Mutating a nanobody against a Mesorhizobium DUF2513 protein

The surface this nanobody covers is a patch of strands, with a neighbouring loop and part of a helix, on a DUF2513 domain-containing protein from an unclassified Mesorhizobium. The strands offer hydrophobic side chains and exposed backbone, while the loop and helix add acidic groups.

The target sequence is: MFAICASNSLCSLCQLCRLQRVFRIRRLRWLRHIQMKRDPDLIRKLLLRFEKTEEIRLSRPDLATDGYSEEQVRLHLDLLEEKGWLDHHIVQMGMTRFDTGYRPTHDGYDFLDSVRDPQIWEKTKQGARKVGALSLDVLSDIAKGIIKKRIADLSGVEVEF

The starting nanobody is: QVQLQESGGGLVQAGGSLRLSCAASGNDIRDYVVGWYRQAPGKEREFVAGIYRERTKYADSVKGRFTISRDNAKNTVYLQMNSLKPEDTAVYYCAASDLRTPERYWGQGTQVTVSS

Backbone model:
Amino acid sequence: MFAICASNSLCSLCQLCRLQRVFRIRRLRWLRHIQMKRDPDLIRKLLLRFEKTEEIRLSRPDLATDGYSEEQVRLHLDLLEEKGWLDHHIVQMGMTRFDTGYRPTHDGYDFLDSVRDPQIWEKTKQGARKVGALSLDVLSDIAKGIIKKRIADLSGVEVEF
Amino acid sequence: QVQLQESGGGLVQAGGSLRLSCAASGNDIRDYVVGWYRQAPGKEREFVAGIYRERTKYADSVKGRFTISRDNAKNTVYLQMNSLKPEDTAVYYCAASDLRTPERYWGQGTQVTVSS
């Protein structure tokens, strides 16, 4: 099926090949731009979903979130898994598998505990914007700092994390 | 730890039907991926069917003939076997794979014999 467009000289004059190439590049750039953006609100929303369920694990369809595409959700689940805040479990049965979904790790729950309070969360986001970084490490460090200061203010005792 | 007890095996003519039951005790069956396996004489144990929540999966050799289902109120998983063939003769085992650990628990098995 490449016979008509297999020759570079013929394909360089083919208007359809040029339009397909331009459209493919625009689509890839658009998808890459959306998928590369980290959204701290989505990170927190995904972790909060585990507090609202009796299920041991949530699958990707269970974690669908209003206002976000499936690709955005998948990207953030990948980030949380890479960070070690979610555990992704697959049960192998013969030549088939069951994707049983995600469960927060100990570290994932520790982060959620830090940002469950909406006031702490808003301050965490403000700090992240000032630093210009939205990595999970930066969000965690800022949230821990806010909690550490709150503890010191309430007790009069400095706490190291 | 979950305990599994299979039942419903027996002797049946080719083309016939049987329903196997896997009754679970000790834990809620909803917390497991449950599967049926079988082992014919002189052969390796092979996957037959599995169920997790609303999802079911089948070995190619049984698709369209076997149906796996779950009754959460009875804490039991079923395998409905239709259009049985002599090559379906085997000991059928129920297995439950834990969602929290890599542990897999097995029943004792039930014999299914399909005669010509």

Residues are numbered sequentially along each chain, without an antibody numbering scheme. All structures and changes in binding here come from computation, not experiment.

At the start, binder V33, F47, Y52 and S97 cover a patch formed by target V91, M93, T96, F98 and T100. Binder D31, L99 and R100 gather around target I56 in the loop, and binder R53 forms salt bridges with target E55 and D62. Each trial mutates the best design so far and is judged against it.

Trial 1 makes V34Q/G50I, and predicted affinity falls sharply. Both original residues graze target M93, and G50 also brushes target F98. The variant cannot be placed reliably, so its contacts are unknown. Isoleucine may need room that glycine does not, but the polar glutamine could equally be responsible.

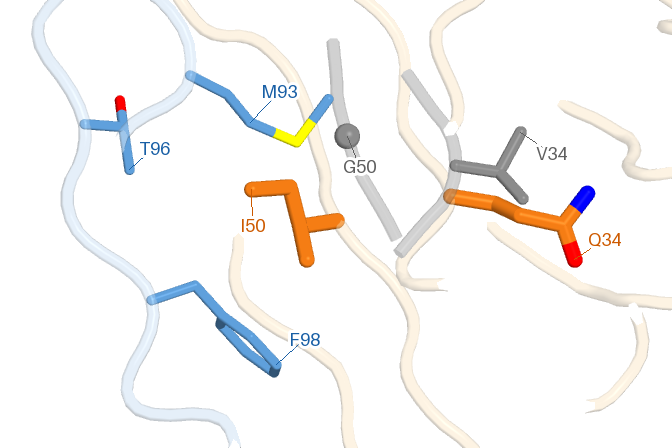
G50I and V34Q near target M93, T96 and F98, with old side chains gray, new ones orange and target residues blue. Throughout, dashed lines are the polar contacts of just the one model drawn; the discussion ignores those that don't recur across predictions.

Trial 2, G50V/Y52H, also underperforms badly in silico. Binder Y52 in CDR2 originally rests against target F98 and T100, and no dependable binding mode emerges after the change. Either crowding from valine or the smaller ring of histidine could explain this.

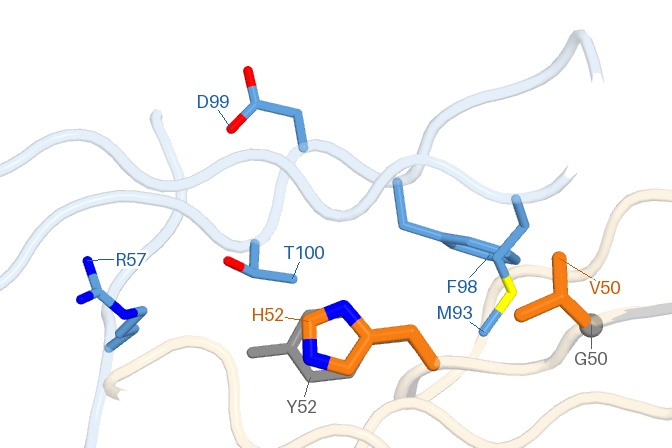
Y52H and G50V, overlaid on the earlier pose, near target M93, F98 and T100.

In trial 3, Y52E/S97K has a strongly negative predicted effect. The tyrosine against target F98 and the CDR3 serine against target V91 both become long, charged residues, and the nanobody's placement turns uncertain. Burying charge beside hydrophobic groups is often costly, though neither mutation is tested alone.

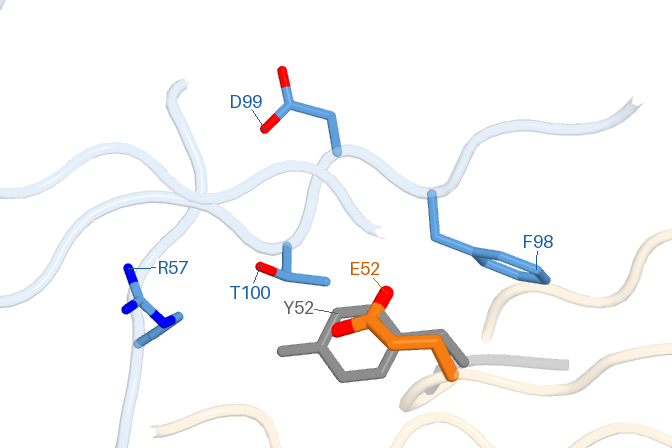
Y52E beside target R57, F98, D99 and T100.

Trial 4 introduces R55Y/S97G, which is expected to hurt considerably. It removes the arginine that hydrogen bonds to the backbone of target D99, along with the small side chain touching target V91. The modelled complex is too uncertain to show what replaces them, and the starting design remains the best so far.

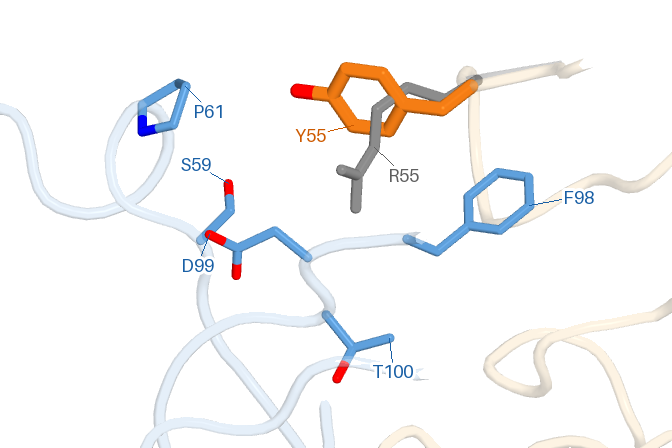
R55Y, overlaid on the earlier pose, near target S59, P61 and D99.

With Y52H/E54D in trial 5, predicted affinity rises. Histidine lies against target F98 and T100 just as tyrosine does, and binder position 54 has no lasting contact either way, so the contacts do not explain the gain. Since histidine is tolerated here, G50V becomes the likelier cause of the loss in trial 2. Both Y52H and E54D are carried forward.

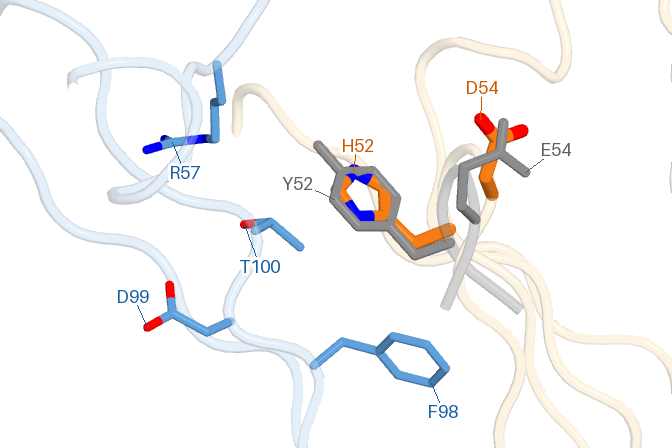
Y52H and E54D with target R57, F98, D99 and T100.

Trial 6 tests G50S/S97T, and predicted affinity drops steeply. Binder G50 sits close to target M93 and F98, and binder S97 meets target V91. Both replacements are only modestly larger, yet the variant has no trustworthy fit. Position 50 may lack room even for serine, although the branched threonine could contribute.

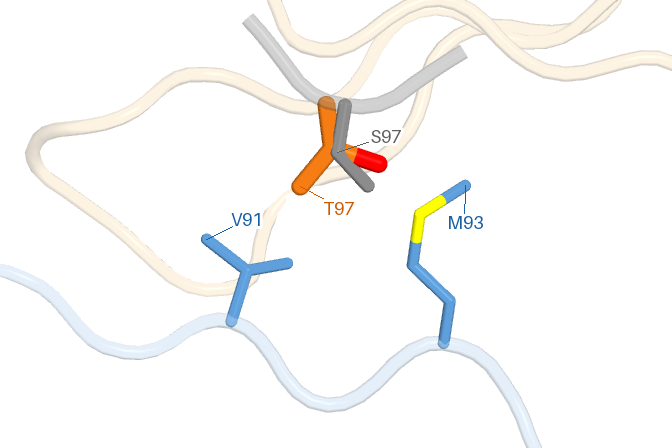
S97T beside target V91 and M93.

Trial 7 pairs G50T/K57E, with a large negative predicted effect. Binder K57 lies along target T96 and F98 and hydrogen bonds to the backbone of target R97. Glutamate shortens that side chain and reverses its charge, but the new contacts cannot be assigned. Once again, a design lacking G50 fares poorly.

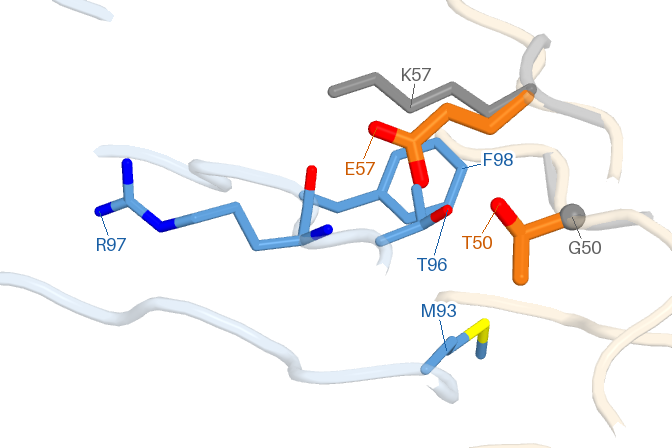
K57E and G50T, overlaid on the earlier pose, near target M93, T96, R97 and F98.

In trial 8, V33L/L99I underperforms by a wide margin in silico. Binder V33 nestles among target V91, M93 and F98, while binder L99 touches target I56 and T100 and makes a backbone hydrogen bond to target R57. Both mutations preserve hydrophobicity, yet no convincing complex results. This suggests that exact shape matters at one or both sites.

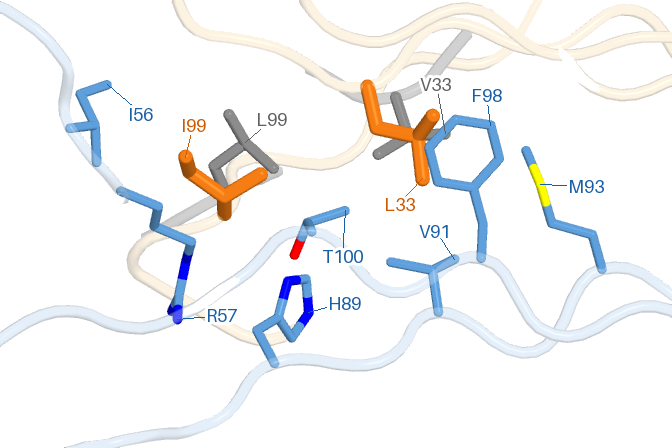
L99I and V33L among target I56, V91, M93, F98 and T100.

Trial 9 makes T56P/S97D, and the predicted effect is positive. Aspartate keeps the serine's contact with target V91 and also reaches target M93, so position 97 can accept a charge. Binder position 56 has no steady contact before or after, though proline might stiffen CDR2. Either could account for the gain, and both join the best design so far.

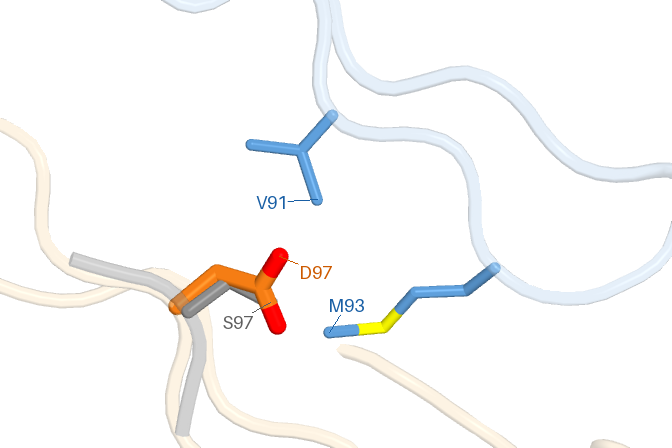
S97D beside target V91 and M93.

Trial 10 applies R53Y/D97S, and predicted affinity falls a long way. Binder R53 loses its salt bridge to target D62, and the tyrosine only skims target E55. The restored serine keeps target V91 but loses M93. Elsewhere, binder H52 stops packing against target F98, as does binder R100 against target R103. The missing charge pair plausibly matters, but its share cannot be separated from the reversion.

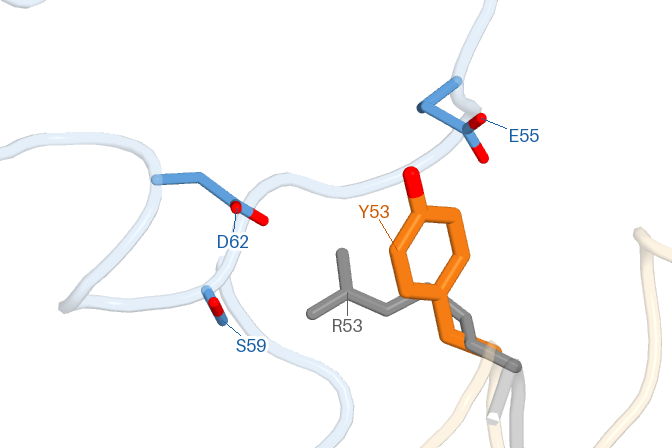
R53Y near target E55, S59 and D62.

The trial 11 mutations, D97L/R104I, are expected to hurt greatly. Leucine still touches target V91 and M93, but isoleucine gives up the hydrogen bond from binder R104 to the backbone of target Q92 and finds no steady partner. Binder L99 gains a backbone hydrogen bond to target H89, while binder R100 no longer rests against target R103. A more hydrophobic residue at 97 apparently does not make up for these losses and may add to them.

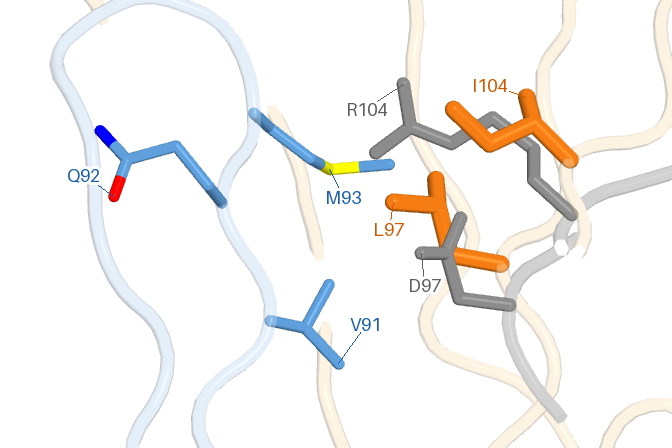
D97L and R104I beside target V91, Q92 and M93.

Trial 12, L99T/R100A, underperforms in silico. Threonine keeps the backbone hydrogen bond to target R57 and the contact with target T100, but loses the leucine's packing against target I56 and R57. Binder R100 lies against target I56 and R103, with a backbone hydrogen bond to the latter, whereas alanine only brushes target R57 and R103. Shortening both side chains probably leaves the target loop less well covered.

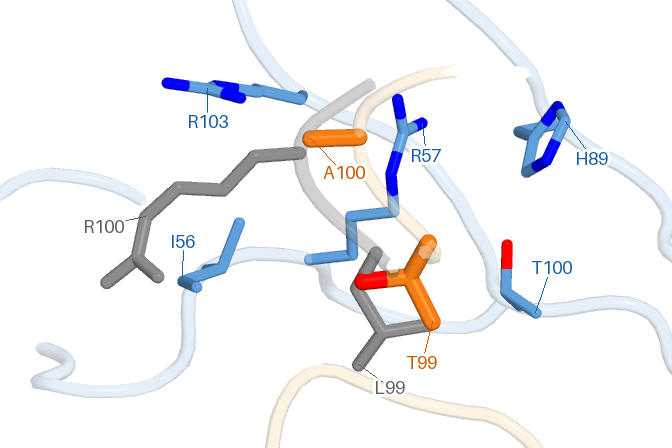
L99T and R100A near target I56, R57, T100 and R103.

In trial 13, R30K/P102K outperforms the best design so far in silico. Neither original residue makes a lasting contact, and nor does the new K30. Binder K102, however, forms a salt bridge with target D87 and leans on target H89, despite sitting near the like charge of target R57. These added contacts are the likeliest source of the gain, though the pair is not separated. Both mutations are kept.

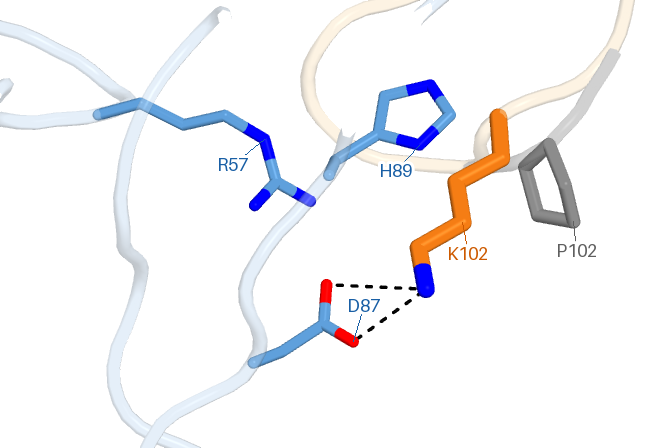
P102K with target R57, D87 and H89.

Trial 14 introduces D31V/D97Y, and predicted affinity falls. Valine touches target I56 as the aspartate does. In the best design so far, binder D97 now hydrogen bonds to target H89 and touches target V91, and tyrosine preserves both interactions while adding packing against H89. Other contacts disappear, however: binder V33 loses target V91, and binder R53 and R104 lose their hydrogen bonds to the backbones of target R57 and Q92. The bulky ring may be nudging the interface out of register.

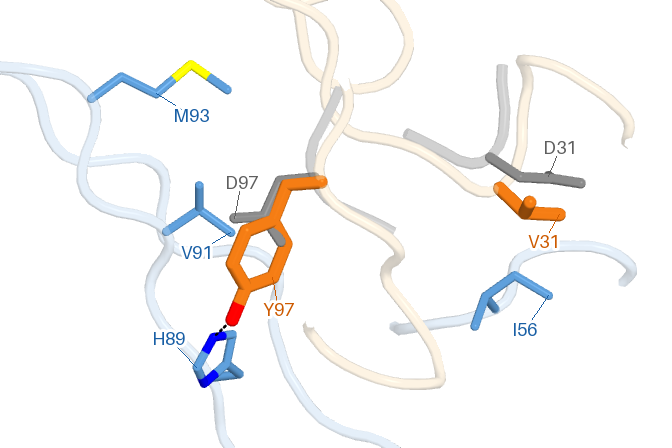
D97Y and D31V near target I56, H89, V91 and M93.

Trial 15 makes D31N/R53K, and predicted affinity is essentially unchanged. Asparagine maintains the contact with target I56. Lysine keeps the salt bridge to target E55, but lacks the arginine's bridge to target D62 and its hydrogen bond to the backbone of target R57. A positive charge may supply most of what this position needs, unless the asparagine offsets a loss. Neither mutation is adopted.

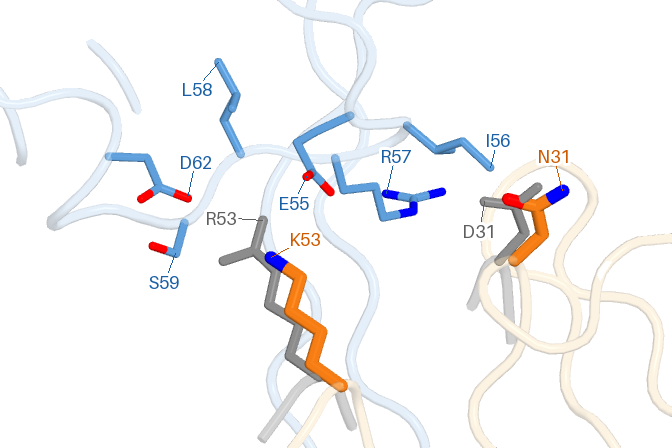
R53K and D31N near target E55, I56, R57 and D62.

The best design overall is the one from trial 13, carrying R30K/Y52H/E54D/T56P/S97D/P102K. Its predicted affinity is far above that of the starting nanobody, and its interface is modelled with confidence.

Its sequence is: QVQLQESGGGLVQAGGSLRLSCAASGNDIKDYVVGWYRQAPGKEREFVAGIHRDRPKYADSVKGRFTISRDNAKNTVYLQMNSLKPEDTAVYYCAADDLRTKERYWGQGTQVTVSS

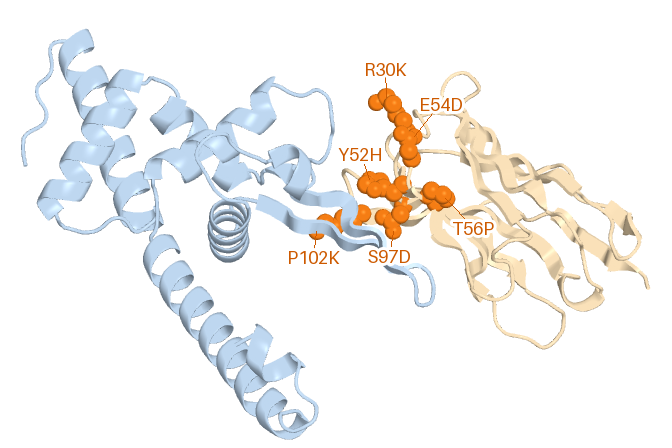
The whole final complex, with the target pale blue, the binder pale orange and side chains that differ from the start as orange spheres.

Against this target, the predictions favor a close fit over the hydrophobic strand residues V91, M93 and F98. The binder supplies it with valine at 33, framework aromatics at 37 and 47, glycine at 50 and a ring at 52, where the best design has histidine. Aspartate is the favored residue at binder position 97, beside target H89 and V91, while L99 and R100 provide the length to cover target I56. Around this core, the predictions favor positive binder side chains: arginine or lysine at 53 facing target E55, lysine at 102 facing target D87, and K57 and R104 bonding to the target backbone.

They disfavor any of the side chains tried at binder position 50, glutamate at 52 or 57, reshaping 33 and 99, trimming 99 and 100, bulky residues at 97, and removing the charge at 53 or 104. Because every mutation is tested with a partner, each of these preferences is an inference from pairs.